# Fitting a nanobody to the helices of an archaeal ArsR-type protein

How do you grip a surface where greasy side chains sit among polar and charged ones? Covering nonpolar atoms is favorable, but burying a polar group without a partner carries a cost. Our target, an archaeal HTH arsR-type domain-containing protein, poses this problem on a mostly helical site.

Target sequence: MSNKRSKTTTDSGEETKVYHQRYLNAMNNPLRRKILRVLNNGKTSFEDLTIKTGLDKFALEWHLSILENGFCVEKESHNGKLFYRLTQEGKVVNFIK

The binder is a nanobody, with three variable loops (CDR1 to CDR3) on a framework. Its residues are numbered sequentially, without an antibody numbering scheme.

Starting design: QVQLVESGGGLVQAGGSLRLSCAASGRTSSIYAIGWFRQAPGKEREFVAAITWDEDFTYYADSVKGRFTISRDNAKNTVYLQMNSLKPEDTAVYYCAAELPDPSYNPRAAFDYWGQGTQVTVSS

The two are predicted to dock like this:
Amino acid sequence: MSNKRSKTTTDSGEETKVYHQRYLNAMNNPLRRKILRVLNNGKTSFEDLTIKTGLDKFALEWHLSILENGFCVEKESHNGKLFYRLTQEGKVVNFIK
Amino acid sequence: QVQLVESGGGLVQAGGSLRLSCAASGRTSSIYAIGWFRQAPGKEREFVAAITWDEDFTYYADSVKGRFTISRDNAKNTVYLQMNSLKPEDTAVYYCAAELPDPSYNPRAAFDYWGQGTQVTVSS
């Protein structure tokens, strides 16, 4: 028996649709897929992402915010430095173009 | 192919409010997101806030969180920036810009189309 209701049981149709749309929007951009492929090689600092992707700072911040909103990446702070890592959802990039 | 026109700038006292508008025209069905940026004299252009066109994802710079609210009216092809609790450091030219998921967009920049800007001046 379940002792905890899923987040999807209230307004679940709308929340599920929003969740899928956020994920699809995150994946539906070649620059964001490039970022995910870099992260597939290991967690990467913000600075190294600018080098490896060729994106300027503002473009990278925007794309990363969309990827976080789509559950594809997570950020973490280590010694005051910002790093990004790929989630399970983000690893799907390995099976699409 | 996308044109953006900002309006609503002006002079306001610290603590006051302004609402900026970004009216989009042309191939607006191709817009993925609209962002606001600002540039103060002698400083680099900085990101302020952005909103996606088809979903209500918003993203704010830390310096404006809790004070600024971005919203959109897709029927009017317009994005708004409600700026509350304004400070002198918010003084800048404010630009709106559009992200398009077009294959030809600039691979180094998130936002390809820019308005001409509207001046916001916050006096102490």
């Amino acid at each position: 028996m379940s002792n905890k209701r899923s987040k999807t049981t209230t307004d679940s149709g709308e929340e599920t649709k929003v969740y899928h749309q956020r994920y699809l929007n995150a994946m539906n951009n070649p620059l964001r897929r490039k970022i995910l492929r870099v992260l597939n090689n290991g967690k990467t600092s913000f600075e190294d992402l600018t080098i490896k992707t060729g994106l300027d700072k503002f473009a990278l911040e925007w794309h990363l915010s969309i990827l976080e909103n789509g559950f594809c990446v997570e950020k973490e702070s280590h010694n005051g430095k910002l790093f990004y890592r790929l989630t399970q959802e983000g690893k799907v990039v390995n099976f699409i173009k | 192919q996308v044109q953006l026109v900002e309006s609503g700038g002006g002079l306001v006292q610290a603590g006051g409010s302004l609402r900026l508008s970004c009216a989009a025209s042309g191939r607006t069905s191709s817009i993925y997101a609209i962002g606001w940026f600002r540039q103060a004299p002698g400083k680099e252009r900085e990101f302020v806030a952005a909103i996606t066109w088809d979903e209500d994802f918003t993203y704010y710079a830390d310096s404006v969180k809790g004070r600024f609210t971005i919203s959109r009216d897709n029927a009017k092809n317009t994005v708004y920036l409600q700026m509350n609790s304004l400070k002198p450091e918010d003084t800048a030219v404010y630009y709106c810009a559009a992200e398009l998921p077009d294959p030809s967009y600039n691979p180094r920049a998130a936002f390809d189309y820019w308005g001409q800007g509207t001046q916001v001046t916050v006096s102490s």

Every structure and outcome here comes from computation, with nothing measured in an assay. Each variant is built on the current lead, the best design so far, and compared with it.

## 1. Y32M/Y105R/F111L

In the starting design, binder Y32 hydrogen-bonds to the backbone of target N25, while Y105 and F111 rest on target L31 and W62, respectively. With Y32M/Y105R/F111L, does the binder hold the target any differently?

Result: Yes, it is predicted to lose hold. No reliable bound structure emerges. Removing three aromatic rings may cost too much contact surface, but no single substitution can be blamed.

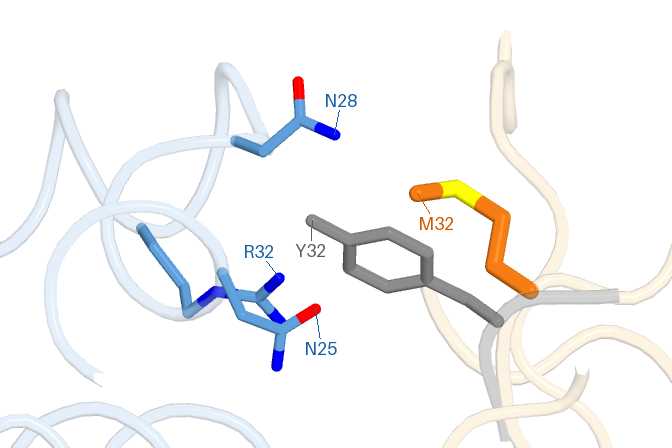
Y32M near target N25, N28 and R32, with the old side chain gray, the new one orange and target residues blue. Dashes in these pictures mark polar contacts in a single prediction; the description keeps to bonds found in a majority of the models.

## 2. Y105H/N106G/R108G

In CDR3, Y105 lies against target L31, N106 grazes it, and R108 touches target G54 and hydrogen-bonds to its backbone. Judge Y105H/N106G/R108G: does binding drop?

Result: Yes, predicted binding drops. The variant cannot be placed on the target with confidence. Two glycines may loosen the loop as well as removing side chains.

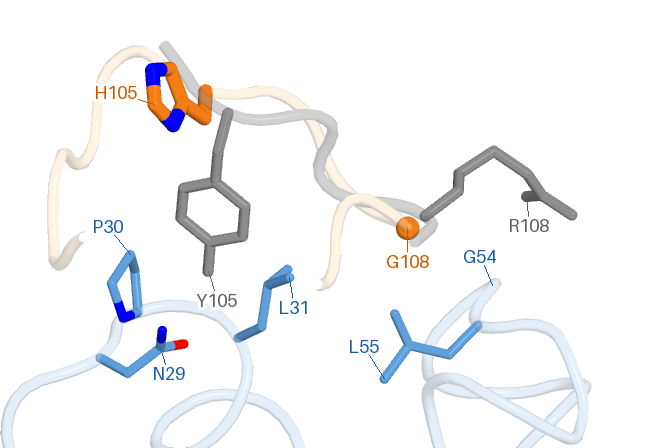
R108G and Y105H near target P30, L31 and G54.

## 3. E55G

E55 in CDR2 leans on target R22 and hydrogen-bonds to target N25. Would E55G strengthen the grip?

Result: No, modelled binding stays roughly where it was. Glycine makes no lasting contact, but binder F57 now reaches target W62, and binder P103 reaches target P30. These gains may offset the loss, or the polar contact may be worth little when water can replace it.

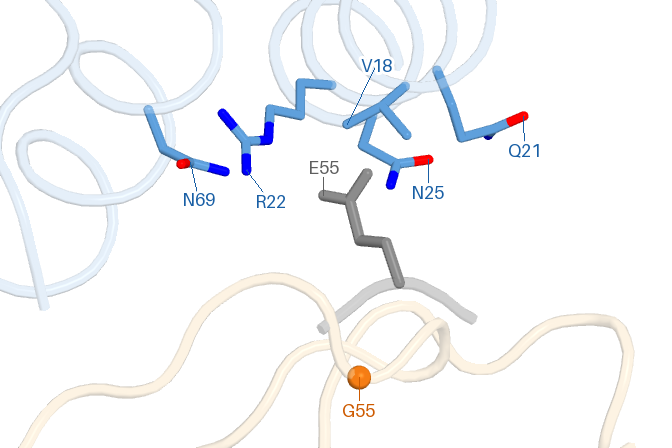
E55G near target Q21, R22 and N25.

## 4. A33V/F57H/Y59N/F111L

Binder A33, Y59 and F111 all touch target W62. Y59 also meets target S65, and binder F57 covers target S65, I66 and N69. How would A33V/F57H/Y59N/F111L fare?

Result: Likely worse than the current lead. The prediction finds no trustworthy binding arrangement. Smaller, more polar residues at 57 and 59 may cover the helix poorly, and valine may crowd target W62, but these effects cannot be separated.

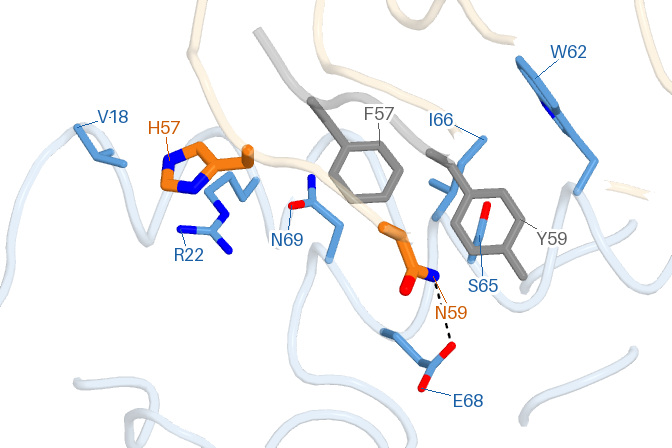
F57H and Y59N near target W62, S65, I66 and N69.

## 5. Y32F

Y32 in CDR1 hydrogen-bonds to the backbone of target N25. If Y32F removes its hydroxyl, does the hold change?

Result: Yes, the binder is predicted to hold on far better, and Y32F enters the current lead. F32 packs against target N25 and I66, while binder E99 stops packing on target W62. The ring probably settles more easily without a hydroxyl to accommodate, so a modelled hydrogen bond need not be a net benefit.

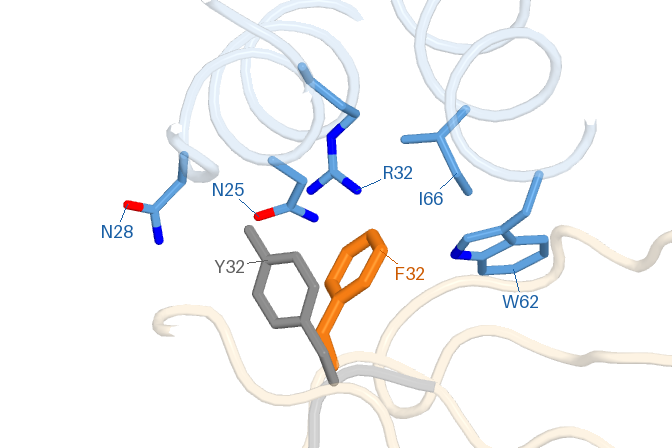
Y32F near target N25, W62 and I66.

## 6. A50G

The methyl group of A50 in CDR2 presses on target W62. Judge A50G: does binding fall?

Result: No, computed binding climbs, and A50G is kept. Glycine only brushes the tryptophan, but framework F47 gains target E61 and W62, and framework W114 gains target F58. Binder A110 loses target A59. Removing the methyl plausibly lets the helix sit closer to the framework's rings.

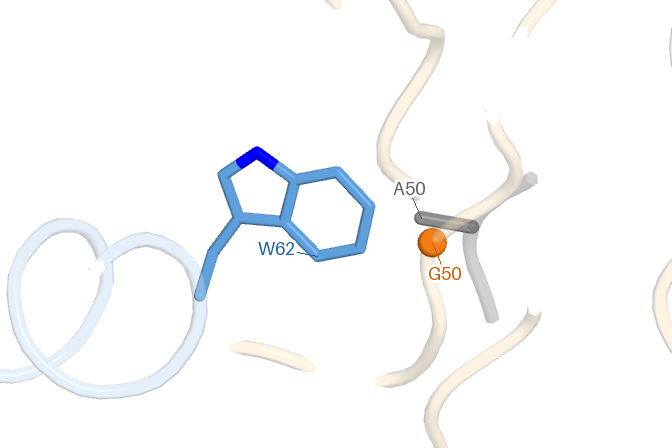
A50G beside target W62.

## 7. F57L

F57 in CDR2 now spans target W62, S65, I66 and N69. Would F57L tighten the grip?

Result: No, the predicted grip is far weaker. The binder shifts, and L57 lands on target Q21 and R22. Binder F32 loses target I66 and F47 loses target F58. New contacts, including a salt bridge from binder E44 to target K57, do not compensate. Leucine is hydrophobic but apparently cannot replace a broad, flat ring here.

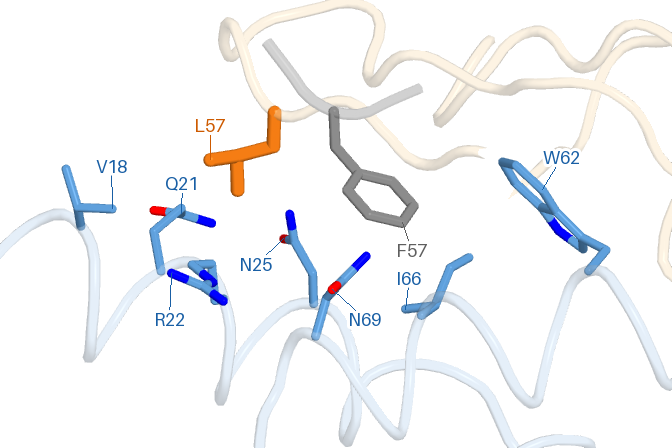
F57L near target Q21, R22, W62 and I66.

## 8. F57R

The current lead still has F57 lying across target W62, S65, I66 and N69. Were it to carry F57R, how would it fare?

Result: Likely far worse. No dependable complex is predicted. A flexible, charged side chain is probably a poor cover for the nonpolar atoms of target W62 and I66.

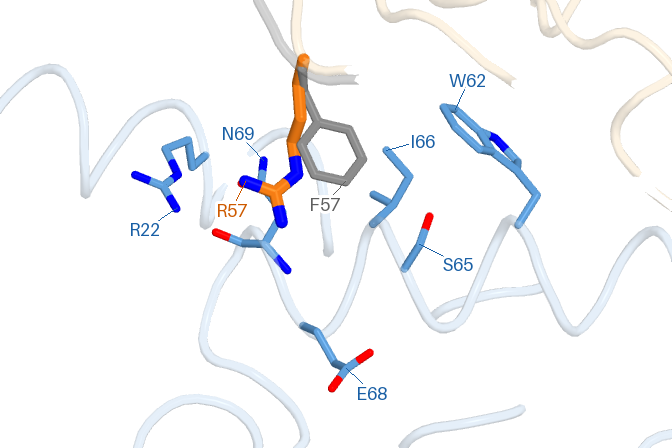
F57R, laid onto the earlier design's pose, near target W62, S65, I66 and N69.

## 9. F57Y/Y59F/R108V

Beside F57 and its helical patch, binder Y59 touches target W62 and S65. Binder R108 now has no stable contact. Does F57Y/Y59F/R108V alter the hold?

Result: Not really; the prediction is about the same, so the lead stands. In a shifted pose, Y57 hydrogen-bonds to the backbone of target S65 and touches target N69. F59 covers target W62, S65 and I66, and V108 skims target L31. Keeping both rings may let them share the helix differently.

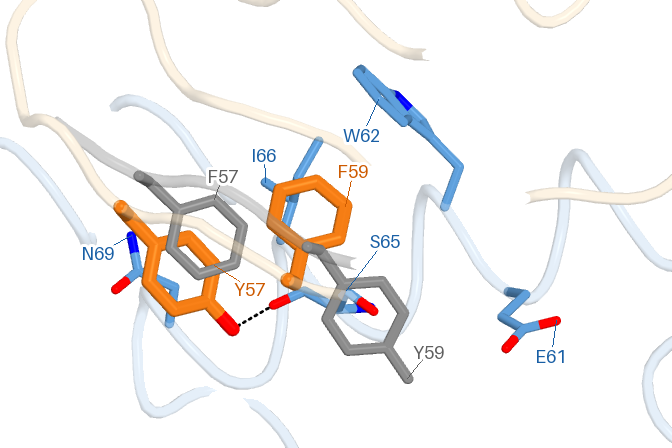
F57Y and Y59F near target W62, S65, I66 and N69.

## 10. D54N/E55D/P101R

Binder D54 has no regular partner, E55 hydrogen-bonds to target N25, and P101 just grazes target N28. Judge D54N/E55D/P101R: does binding drop?

Result: No, predicted binding rises, and all three are carried forward. Their own contacts hardly change: the shorter D55 keeps the hydrogen bond, N54 remains unpartnered and R101 grazes target N28. Elsewhere, binder T52 gains target W62 and A110 regains target A59. The loops may sit better, but the contacts do not show which substitution helps.

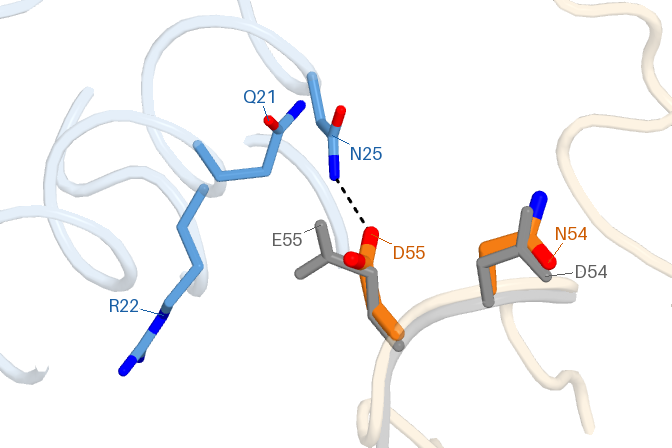
E55D and D54N near target Q21, R22 and N25.

## 11. G50A

Binder G50 makes only faint contact with target W62. Would restoring the methyl with G50A strengthen the grip?

Result: No, it greatly weakens the modelled grip. A50 packs on target W62 and binder F111 gains target F58, but framework F47 loses target E61 and W62, and framework R45 loses target F58. This mirrors variant 6, supporting the idea that the methyl holds the helix away from the framework.

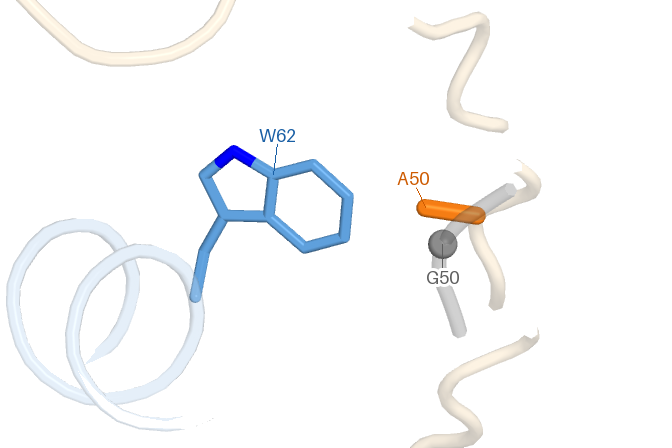
G50A beside target W62.

## 12. I34V

I34 in CDR1 has no consistent contact with the target. How would I34V compare?

Result: Likely on par with the current lead, which stays. Valine makes no lasting contact either, so trimming one carbon probably leaves the binding surface much as it was.

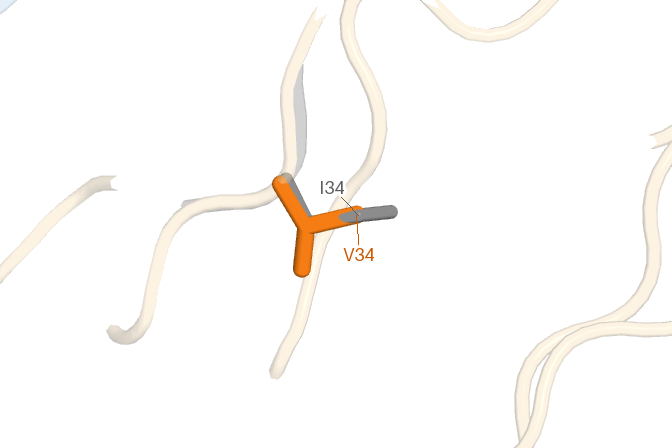
I34V, with no target residue close enough to draw.

## 13. P103G/N106Y/F111I

In CDR3, P103 rests on target N29 and P30, N106 has no stable contact, and F111 touches target A59 and W62. With P103G/N106Y/F111I, does the binder hold on differently?

Result: Not appreciably in the prediction, and none is kept. G103 and Y106 make no lasting contact, while I111 meets target F58 and W62. The pose shifts, with binder T52 losing target W62 and framework F37 gaining it. Such trades may roughly cancel.

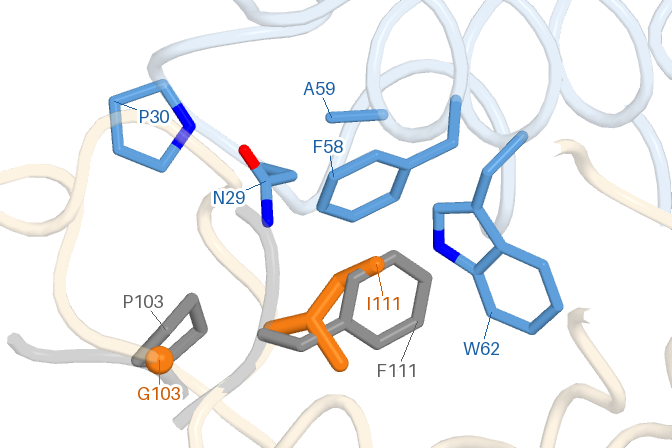
F111I and P103G near target N29, P30, F58 and W62.

## 14. F32L/F57G/Y59W/R101L

Binder F32 touches target N25 and I66, and F57 covers target W62, S65, I66 and N69. Binder Y59 meets target S65, and R101 brushes target N28. Judge F32L/F57G/Y59W/R101L: does binding fall?

Result: Yes, computed binding falls steeply. The pose moves, L32 keeps only target N25, and G57 scarcely reaches the target. W59 spreads over target W62, S65 and I66, and both W59 and L101 form hydrogen bonds, yet this is not enough. Given variants 7 and 8, losing the ring at 57 is a plausible cause, though it is not isolated here.

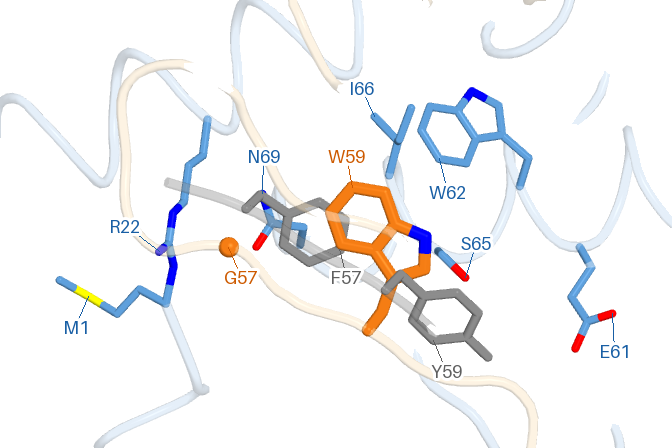
Y59W and F57G near target W62, S65, I66 and N69.

## 15. F111I

Binder F111 sits against target A59 and W62. Would F111I alone strengthen the grip?

Result: No, expected binding is about level, and F111 stays. I111 retains target W62. Framework F37 gains that tryptophan as binder T52 loses it, among other exchanges. A ring seems optional here, although the leucine in variants 1 and 4 is never tested alone.

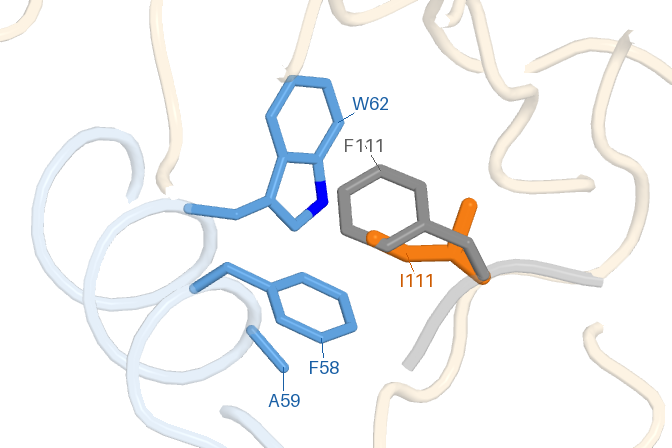
F111I near target F58, A59 and W62.

## 16. W53L/Y59H/Y105R/R108K

Binder Y59 touches target S65, while W53, Y105 and R108 have no steady partners in the current lead. How would W53L/Y59H/Y105R/R108K fare?

Result: Likely better, and all four join the lead. H59 hydrogen-bonds to target E61 and packs on target W62 and S65, while the other three remain unpartnered. Binder N54 gains a hydrogen bond to target N25, D55 reaches target Q21, and F32 loses target I66. Histidine offers both a ring and a donor for the glutamate, which may help, but the credit belongs to the set.

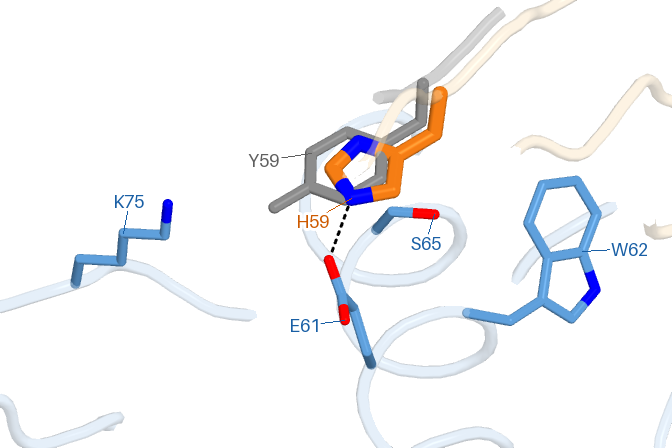
Y59H near target E61, W62 and S65.

## 17. R101H

R101 in CDR3 only skims target N28. If we swap in R101H, does the hold change?

Result: Not really; predicted binding is much the same, and R101 stays. Histidine skims target N28 too, suggesting that neither side chain contributes much directly.

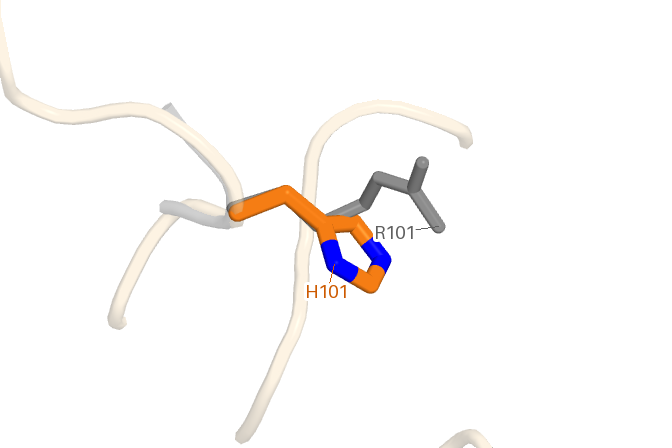
R101H, with no target residue close enough to draw.

## What the predictions favor

The best design is variant 16, which carries Y32F/A50G/W53L/D54N/E55D/Y59H/P101R/Y105R/R108K. It is predicted to bind far better than the start, with a confidently modelled interface.

Final design: QVQLVESGGGLVQAGGSLRLSCAASGRTSSIFAIGWFRQAPGKEREFVAGITLNDDFTHYADSVKGRFTISRDNAKNTVYLQMNSLKPEDTAVYYCAAELRDPSRNPKAAFDYWGQGTQVTVSS

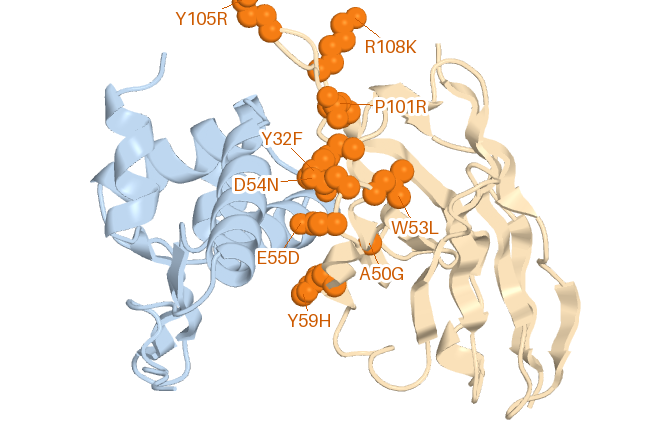
The final complex, with the target pale blue, the binder pale orange and side chains that differ from the start as orange spheres.

The predictions favor a binder that surrounds target W62, here with A33, F47, T52, F57, H59, E99 and F111. Framework F37, R45, F47 and W114 enclose neighboring target F58. The clearest preferences are phenylalanine at binder position 32, against target N25; glycine at 50, apparently leaving room for the helix; and an aromatic ring at 57, along target S65, I66 and N69. At 111, either phenylalanine or isoleucine serves.

Polar partners complete the modelled interface. Binder E99 forms a salt bridge with target R32 and hydrogen-bonds to target N29 and W62, though it is never varied. Binder H59 pairs with target E61, and N54 and D55 with target N25, but their individual value is uncertain.

The predictions argue against leucine or arginine at 57, even a methyl at 50, and restoring the hydroxyl at 32. On this target, a snug fit around the helix appears to matter more than any one added contact.